Client: The target is a site-specific integrase from Bacillota: MRTRIYRVQLFIDYLDDYGITSLSSLTAQHLSEYTRTIAGYHKKSISAILTTLRSFLRFLYLNGYHEKDNR

The starting antibody Fv, with heavy (HC) and light (LC) chains each numbered sequentially: VH: EVKLLESGGGLVQPGGSQKLSCAASGFTFGKGFMSWVRQAPGKGLEWIGEINKRSTFINYTPSLKDKFIISRDNAKNTLYLQMSKVRSEDTALYYCAREDPENLDYWGQGTTLTVSS VL: DIVMTQAAFSNPVTLGTSASISCRSSKSLLDDDGVTLLYWYLQKPGQSPQLLIYQVSNRFSGVPDRFSSSGSGTDFTLRISRVEAEDVGVYYCAQSLDNPWTFGGGTKLEIK

Co-folded model of the target and the binder:
């Protein structure tokens, strides 16, 4: 699906700028911080991106890509 | 004010090569994806492709993939379209467009490529 | 590729009346996250395309509220209330659900 890949790529580009190198270390905090950086985008586009990214993070958690305890 | 200005068009012989440029201003160019779109005379719009800010993820319309190379130089706020082996069917007005994001929200005025006979 | 189908011409309209432009996609434009990726563009004579509507029903900045759009799945309609002379041009629908982006063939709005 182009839209999911596109939205995930936007987030990966953000993460790379800030030196975040491991998918297993991604948290809701990273998504929250990313949300602030994209506040200037069109409102419905922001909503679409965040919906996809929440599903992406849930997918990573449910499929064991988070090896460390999320305390 | 968002501005996109394409250049580098003109008359080209069949089989030749051409490189188009798109100069951007009025927004953070290195933030997101950019697109190229073309419009043949009297015809509709055809999307060519897009490139992410890091030039690590590039999509093309499949039938154009072997002919066109999209690149960008964020230090110069410039998007490029390298064309090779051009044919008469490549005669068109070539636009660049900003993605903000997912939406082709601002387009330049276009630059005309004419492929002779 | 997703095919976007539009009639080449709308019925000519009288200034101040309403116009409707239809668009049909060859496949549902609804993505897995509940977003429908349908866009409307206007190309006025001699100008580059301008975005009117994104994600079916959201007006782009500066677009008058007399422009509206509705639809779901594969069938979409752009409506223009109280048509003005400046609305003359070609209206394109577009999709970004799948690579590549594709546009309809355009519908020319004419004033009689």
């Amino acid at each position: 699906m182009r839209t999911r890949i596109y939205r995930v790529q936007l987030f990966i580009d953000y993460l790379d700028d800030y030196g975040i190198t491991s998918l297993s270390s991604l948290t809701a905090q990273h998504l929250s911080e990313y949300t602030r950086t994209i506040a200037g985008y069109h409102k419905k586009s922001i909503s679409a991106i965040l919906t996809t990214l929440r599903s992406f993070l849930r997918f990573l958690y449910l499929n064991g890509y988070h090896e460390k305890d999320n305390r | 004010e968002v501005k996109l200005l394409e250049s580098g068009g003109g008359l080209v012989q069949p089989g030749g090569s051409q490189k188009l440029s798109c100069a951007a201003s009025g927004f953070t160019f290195g933030k997101g994806f950019m697109s190229w779109v073309r419009q043949a005379p009297g015809k509709g719009l055809e999307w060519i492709g897009e490139i992410n800010k890091r030039s690590t993820f590039i999509n093309y319309t499949p039938s154009l993939k072997d002919k066109f190379i999209i690149s960008r130089d964020n230090a110069k706020n410039t998007l490029y379209l390298q064309m090779s082996k051009v044919r008469s069917e490549d005669t068109a007005l070539y636009y660049c467009a900003r993605e903000d994001p997912e939406n082709l929200d601002y387009w330049g005025q276009g630059t005309t490529l004419t492929v002779s006979s | 590729d997703i095919v976007m189908t539009q009639a080449a011409f709308s019925n000519p309209v009288t200034l101040g009346t309403s116009a409707s432009i239809s668009c049909r996609s060859s496949k549902s434009l609804l993505d897995d996250d509940g977003v429908t990726l349908l866009y409307w563009y206007l190309q006025k004579p001699g100008q580059s395309p301008q975005l009117l509507i994104y994600q079916v029903s959201n007006r782009f900045s500066g677009v008058p509220d007399r422009f509206s759009s509705s639809g779901s799945g594969t069938d979409f309609t752009l409506r223009i209330s109280r048509v003005e002379a400046e609305d003359v041009g070609v209206y394109y629908c577009a999709q970004s659900l799948d690579n590549p982006w594709t546009f309809g063939g355009g519908t020319k709005l004419e004033i009689k």

Consultant: Every structure and binding effect here is computed rather than measured.

Client: HC Lys31 rests against target Tyr41, and HC Glu99 hydrogen-bonds to target Tyr6. How do HC Lys31Ile and Glu99His alter recognition?

Consultant: Predicted recognition worsens. HC His99 keeps the hydrogen bond and adds packing, but HC Ile31 only grazes target Tyr41. Losing that contact, or the acid near target Arg2, may be the cost. We keep the starting design.

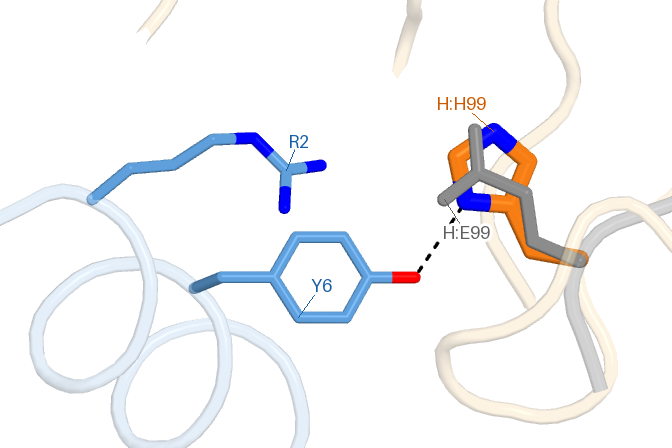
HC Glu99His near target Arg2 and Tyr6, with the old side chain gray, the new one orange and target residues blue. Throughout, dashed lines are the polar contacts of just the one model drawn; some don't hold up in repeat predictions, and the text doesn't count them.

Client: HC Phe33 lies against target Tyr6, Gln9 and Leu10, and LC Ser96 bonds through its backbone to target Arg2. How would you classify HC Phe33Tyr with LC Ser96Gly?

Consultant: Affinity-reducing, by prediction. Both positions keep their contacts, so these explain little. The added hydroxyl may suit a largely nonpolar patch poorly, or glycine may loosen the loop.

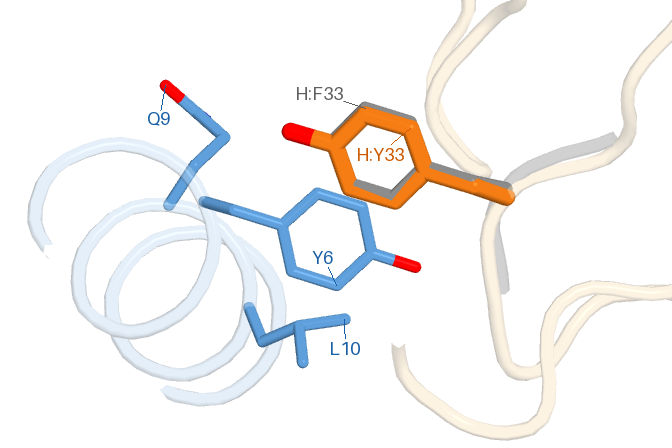
HC Phe33Tyr beside target Tyr6, Gln9 and Leu10.

Client: LC Asp33 forms a salt bridge with target Arg4, touches Thr51 and hydrogen-bonds to Thr52. LC Leu97 contacts target Met1. Is binding lost with LC Asp33Ala and Leu97Thr?

Consultant: No, the prediction is a gain. LC Ala33 retains only target Thr51, while LC Thr97 makes a backbone-to-backbone hydrogen bond with target Arg2. Neighboring LC Asp32 pairs with target Arg4, so the removed acid may be dispensable. This pair becomes the current lead.

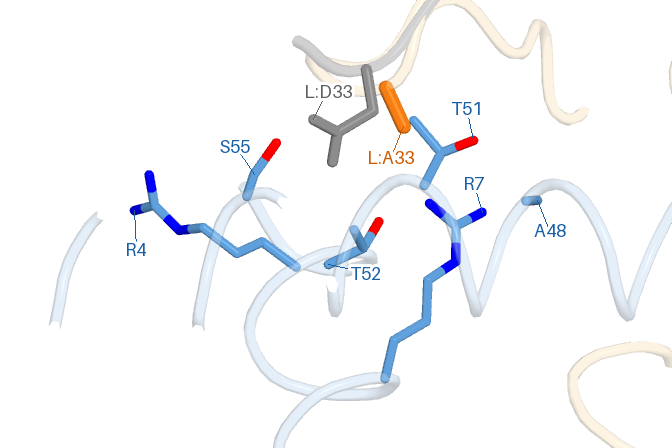
LC Asp33Ala near target Arg4, Thr51 and Thr52.

Client: HC Asn59 and LC Leu30 merely brush target Arg2 and Met1, respectively. What do HC Asn59Val and LC Leu30Ala do to recognition?

Consultant: Modelled recognition is essentially unchanged. Neither replacement holds a steady contact, which suggests both positions are peripheral. The current lead stays.

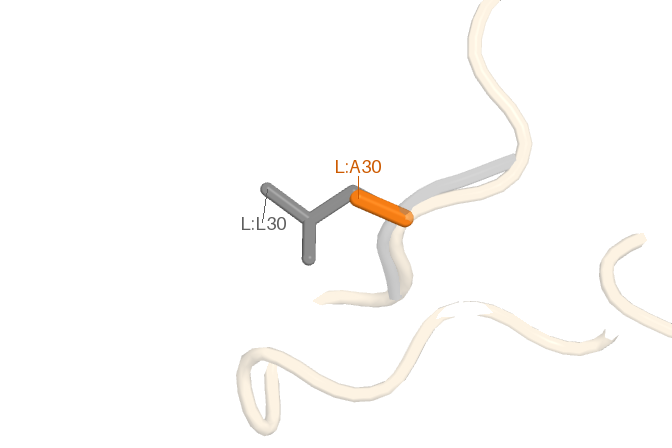
LC Leu30Ala, with no target residue close enough to show.

Client: Where do HC Phe33Leu and LC Thr97Asp fall, given the ring on target Tyr6, Gln9 and Leu10, and the threonine's backbone bond to target Arg2?

Consultant: They are predicted to reduce affinity sharply. HC Leu33 loses target Gln9, and LC Asp97 loses the backbone bond. Leucine probably covers the helix less fully than a flat ring, though either mutation could be responsible.

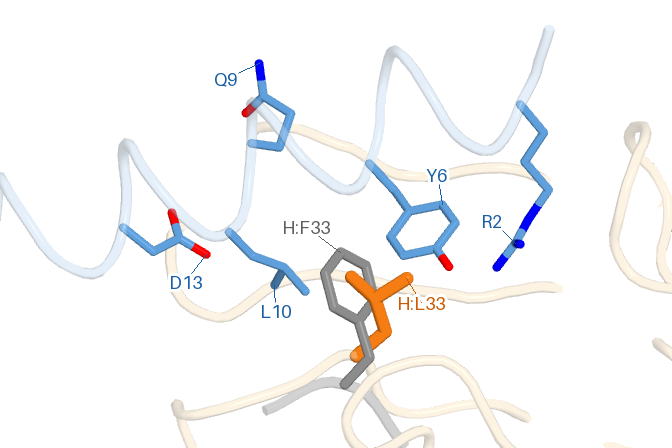
HC Phe33Leu near target Tyr6, Gln9 and Leu10.

Client: LC Asp32 touches target Met1 and pairs with Arg4, while LC Asp98 skims target Met1 and Arg2. Does binding decline with LC Asp32Glu and Asp98Tyr?

Consultant: No, it's preserved in the model. The longer LC Glu32 reaches target Thr3, Arg7 and Thr52, and LC Tyr98 meets target Met1. However, LC Asp31 loses its hydrogen bond to target Thr3, so the acids may simply trade roles. Neither mutation is kept.

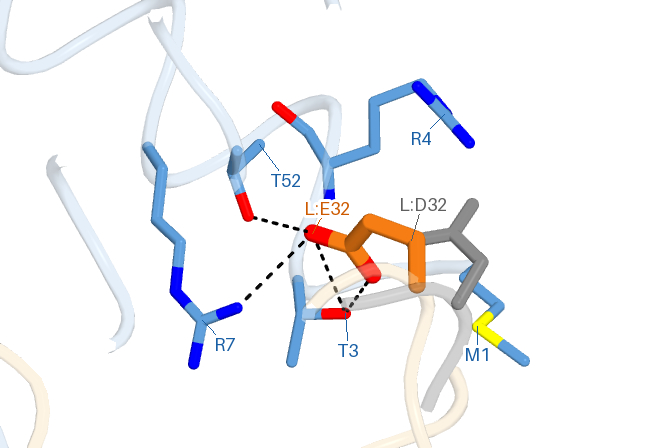
LC Asp32Glu among target Thr3, Arg4, Arg7 and Thr52.

Client: HC Asp100 sits against target Tyr41, and LC Val35 against target Ala48. How does recognition respond to HC Asp100His and LC Val35Tyr?

Consultant: It is predicted to improve. HC His100 stays on target Tyr41, while LC Tyr35 spreads across target Ser47, Ala48 and Thr51 and hydrogen-bonds to the Ser47 backbone. Those small residues plausibly leave room for a ring, though histidine may contribute too. Both mutations join the current lead.

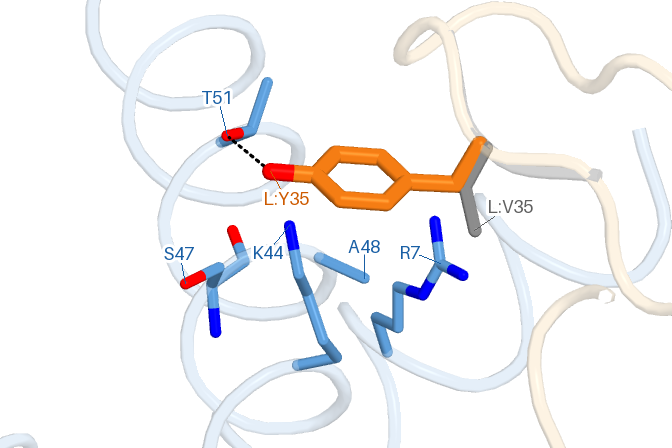
LC Val35Tyr beside target Ser47, Ala48 and Thr51.

Client: HC Arg54 forms salt bridges with target Asp13 and Asp16, and HC Phe33 covers target Tyr6, Gln9 and Leu10. Do HC Phe33Arg and Arg54Trp enhance affinity, reduce it or leave it alone?

Consultant: They greatly reduce predicted affinity. HC Arg33 brings positive charge close to target Arg2, which probably repels it. HC Trp54 lies along target Asp13, Asp16 and Asp17, bonding to the Asp13 backbone but forming no salt bridges.

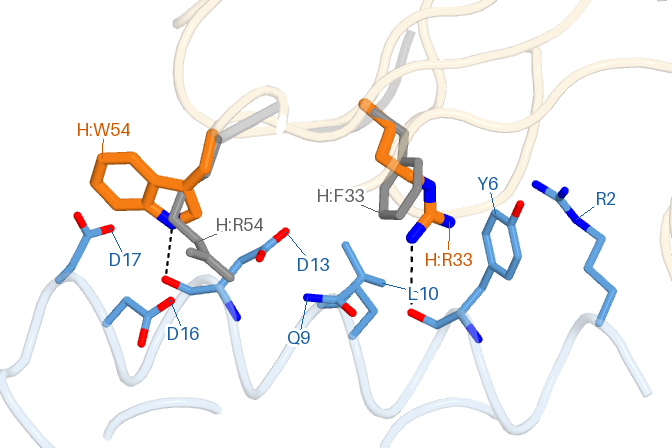
HC Phe33Arg and Arg54Trp near target Arg2, Tyr6, Asp13, Asp16 and Asp17.

Client: With HC Phe33 on that same patch and LC Ala33 on target Thr51, is binding lost with HC Phe33Trp and LC Ala33Lys?

Consultant: Yes, computed binding falls steeply. HC Trp33 keeps the packing and hydrogen-bonds to target Asp13, and LC Lys33 reaches target Thr52 and Ser55. Those gains don't explain the decline; the larger ring may crowd its neighbors, or lysine may sit poorly near the target's arginines.

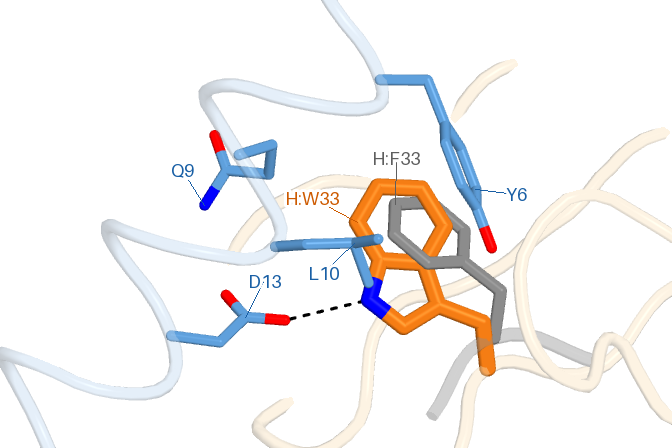
HC Phe33Trp beside target Tyr6, Gln9, Leu10 and Asp13.

Client: HC Arg54 pairs with target Asp13 and Asp16, and LC Asn58 touches target Lys44. How do HC Arg54His and LC Asn58Leu affect recognition?

Consultant: Recognition improves in the prediction. HC His54 exchanges the salt bridges for hydrogen bonds to target Asp17 and the Asp13 backbone. LC Leu58 contacts target His42 as well as Lys44. A compact donor may suffice for the acids while leucine adds nonpolar contact, but their shares can't be separated. This is now the current lead.

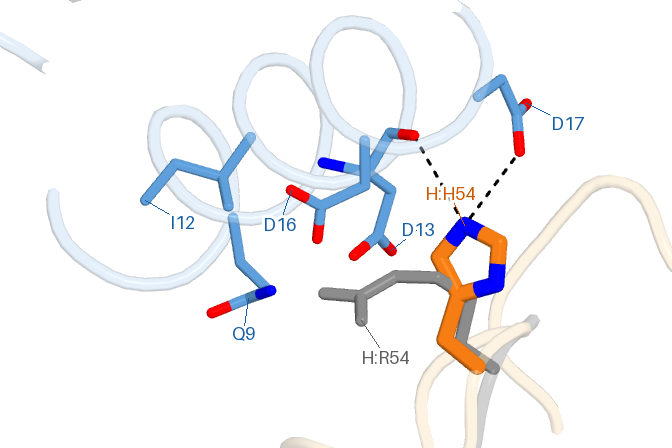
HC Arg54His near target Asp13, Asp16 and Asp17.

Client: LC Asp31 touches target Met1, hydrogen-bonds to Thr3 and pairs with Arg7. LC Asp98 only skirts target Met1 and Arg2. How do you class LC Asp31Gly with Asp98Glu?

Consultant: As strongly affinity-reducing in the model. LC Gly31 has no stable contact, and LC Glu98 remains marginal. Removing an acid that serves both target Thr3 and Arg7 is the likelier cause.

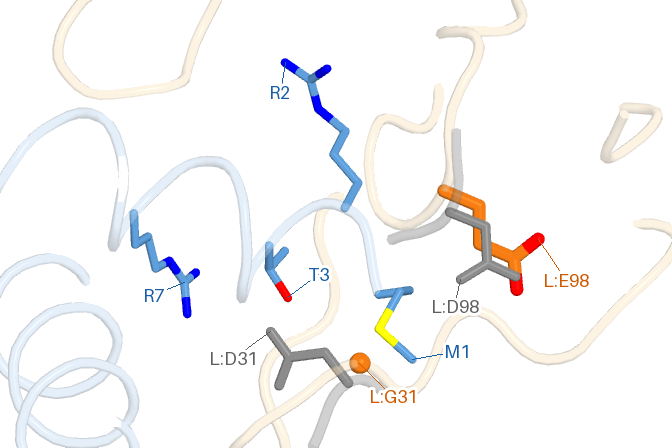
LC Asp31Gly and Asp98Glu near target Met1, Arg2, Thr3 and Arg7.

Client: HC Asn52 hydrogen-bonds to target Asp13, and LC Asp32 contacts target Met1 and Arg4. Do HC Asn52Leu and LC Asp32Glu cost any binding?

Consultant: Yes, a great deal is predicted to go. LC Glu32 reaches much as it did in the earlier neutral variant, so suspicion falls on HC Leu52. It cannot hydrogen-bond to target Asp13 and seems to displace HC Phe33, taking over its contacts with target Tyr6 and Gln9.

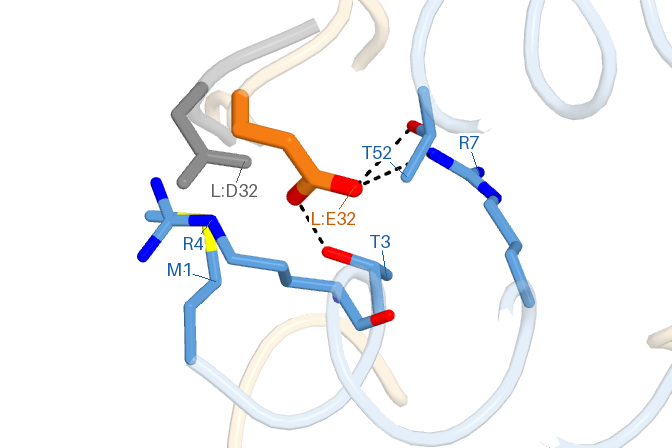
LC Asp32Glu near target Met1, Thr3, Arg4, Arg7 and Thr52.

Client: HC Glu50 pairs with target Arg2 and touches Tyr6, while LC Ala33 meets target Thr51. What happens to recognition with HC Glu50Gln and LC Ala33Gly?

Consultant: Predicted recognition worsens markedly. Both replacements barely reach the target, and Arg2 there loses its salt bridges to both HC Glu50 and Glu99. Neutralizing the acid probably unsettles that charge cluster, though the lost methyl group could matter too.

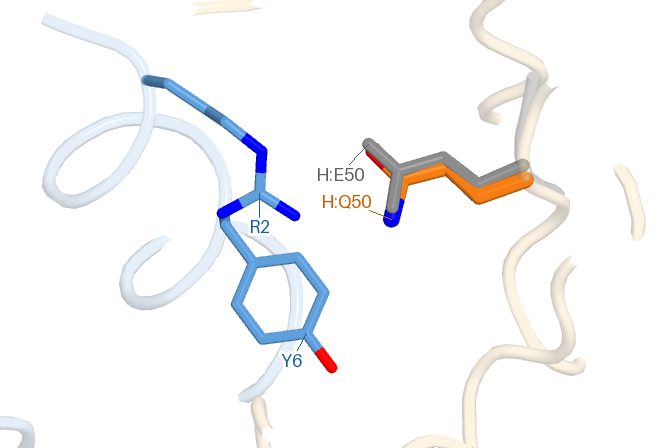
HC Glu50Gln beside target Arg2 and Tyr6.

Client: LC Leu58 contacts target His42 and Lys44; LC Thr97 touches target Met1 and bonds to the Arg2 backbone. Which class fits LC Leu58Pro with Thr97Trp?

Consultant: Affinity-reducing, as computed. LC Pro58 loses target His42. LC Trp97 keeps threonine's contacts, but LC Asn99 and Trp101 come away from target Arg2, perhaps because the bulky ring shifts their loop.

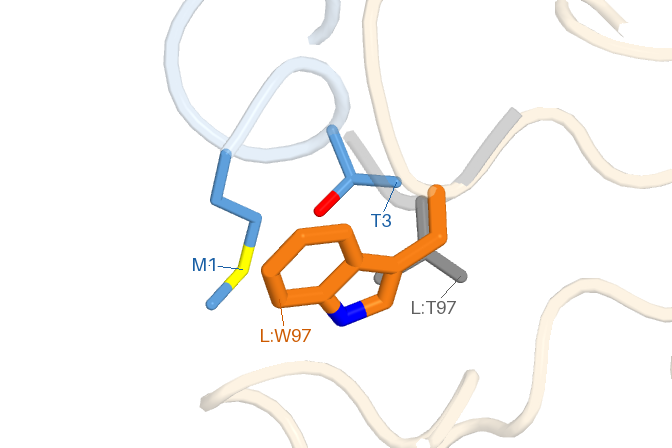
LC Thr97Trp near target Met1 and Thr3.

Client: HC Phe57 covers target Ile5 and Gln9. HC Pro101 nestles among target Tyr41, Ser45 and Ile49, with a backbone bond to Tyr6. Is binding lost with HC Phe57Glu and Pro101Phe?

Consultant: Yes, predicted binding drops heavily. HC Glu57 loses target Ile5, a poor partner for a charge. HC Phe101 reaches target Ile38 but gives up Ser45 and the backbone bond, so proline's compact, rigid shape may fit better.

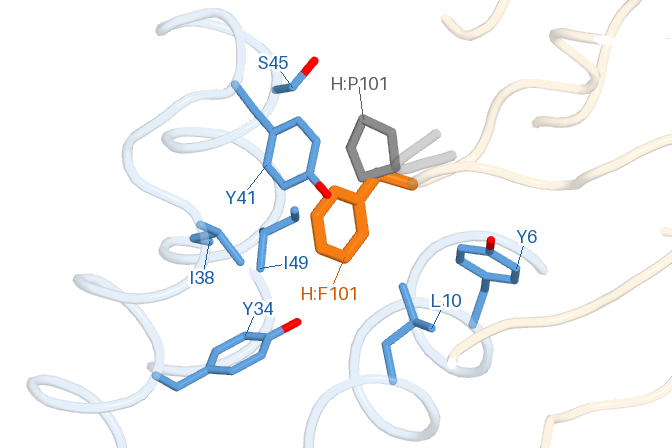
HC Pro101Phe among target Tyr6, Ile38, Tyr41, Ser45 and Ile49.

Client: LC Leu37 touches target Thr3, and framework residue LC Tyr54 just brushes target His42 and Ser45. How do LC Leu37Tyr and Tyr54Trp change recognition?

Consultant: Hardly at all, by prediction. LC Tyr37 hydrogen-bonds to target Arg7, and LC Trp54 settles on target His42 and Lys44. Meanwhile, LC Gln55 and Leu58 lose contacts with that same pair, which may cancel the gains. The current lead stands.

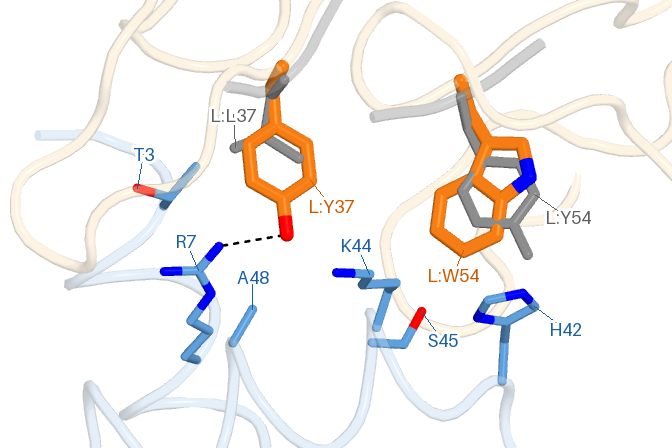
LC Leu37Tyr and Tyr54Trp near target Thr3, Arg7, His42 and Lys44.

Client: LC Asp32 engages target Met1 and Arg4, and LC Ala33 touches target Thr51. How would you classify LC Asp32Ile with Ala33Trp?

Consultant: Severely affinity-reducing, according to the prediction. The pose is too uncertain to describe contacts. Removing an acid and adding hydrophobic bulk beside the target's arginines may be unfavorable, but that is conjecture.

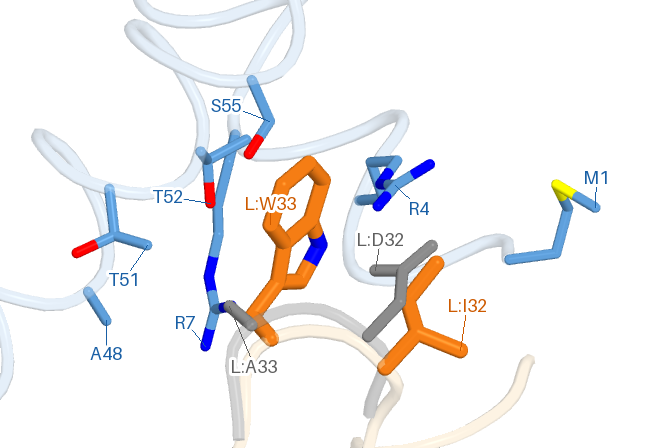
LC Asp32Ile and Ala33Trp near target Arg4, Arg7, Thr51 and Thr52.

Client: LC Leu30 grazes target Met1, and LC Ser96 has its backbone bond to target Arg2. Does binding suffer with LC Leu30Glu and Ser96Asp?

Consultant: Yes, modelled binding declines. LC Glu30 stays marginal, and LC Asp96 gains a salt bridge to target Arg2, but LC Asp31 loses target Met1 and its hydrogen bond to Thr3. Extra negative charge may disturb an already acidic region of the binder.

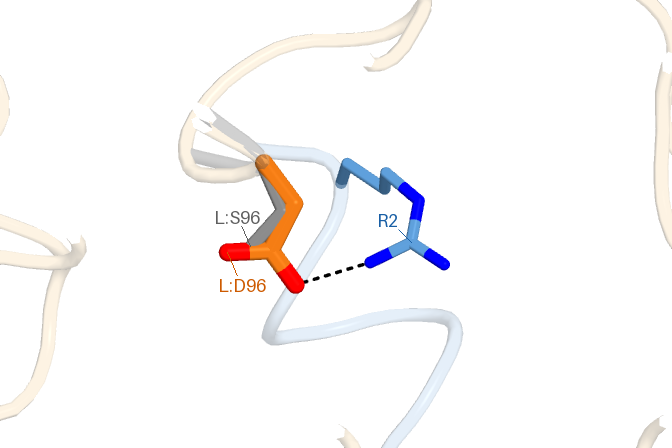
LC Ser96Asp beside target Arg2.

Client: Which design comes out best overall?

Consultant: The current lead, with HC Arg54His and Asp100His plus LC Asp33Ala, Val35Tyr, Asn58Leu and Leu97Thr. It is predicted to bind far better than the start, with a confidently modelled interface: VH: EVKLLESGGGLVQPGGSQKLSCAASGFTFGKGFMSWVRQAPGKGLEWIGEINKHSTFINYTPSLKDKFIISRDNAKNTLYLQMSKVRSEDTALYYCAREHPENLDYWGQGTTLTVSS VL: DIVMTQAAFSNPVTLGTSASISCRSSKSLLDDAGYTLLYWYLQKPGQSPQLLIYQVSLRFSGVPDRFSSSGSGTDFTLRISRVEAEDVGVYYCAQSTDNPWTFGGGTKLEIK

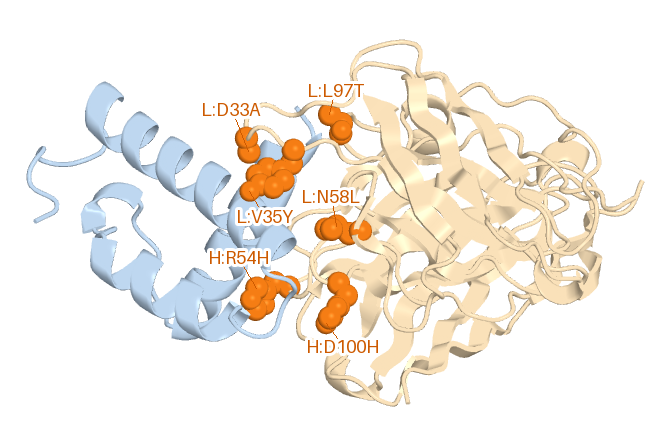
The final complex, with the target pale blue, the binder pale orange and the changed side chains as orange spheres.

Client: What does this target want from a binder?

Consultant: Mutations come in pairs here, so single preferences are inferences. The predictions favor acids facing the target's basic N-terminus: HC Glu50 and Glu99 for Arg2, LC Asp32 for Arg4, and LC Asp31 and HC Glu102 for Arg7. Further along that helix, they favor HC Phe33 and Phe57 over target Ile5, Tyr6, Gln9 and Leu10, then donors such as HC Asn52, Lys53 and His54 for target Asp13 and Asp17.

Across target Tyr41 to Thr51, they favor close packing from HC His100 and Pro101 and LC Tyr35, Leu58 and the small Ala33. They disfavor replacing HC Phe33, stripping the acids from HC Glu50 or LC Asp31, placing positive charge near the target's arginines, and adding contacts that displace a neighbor's.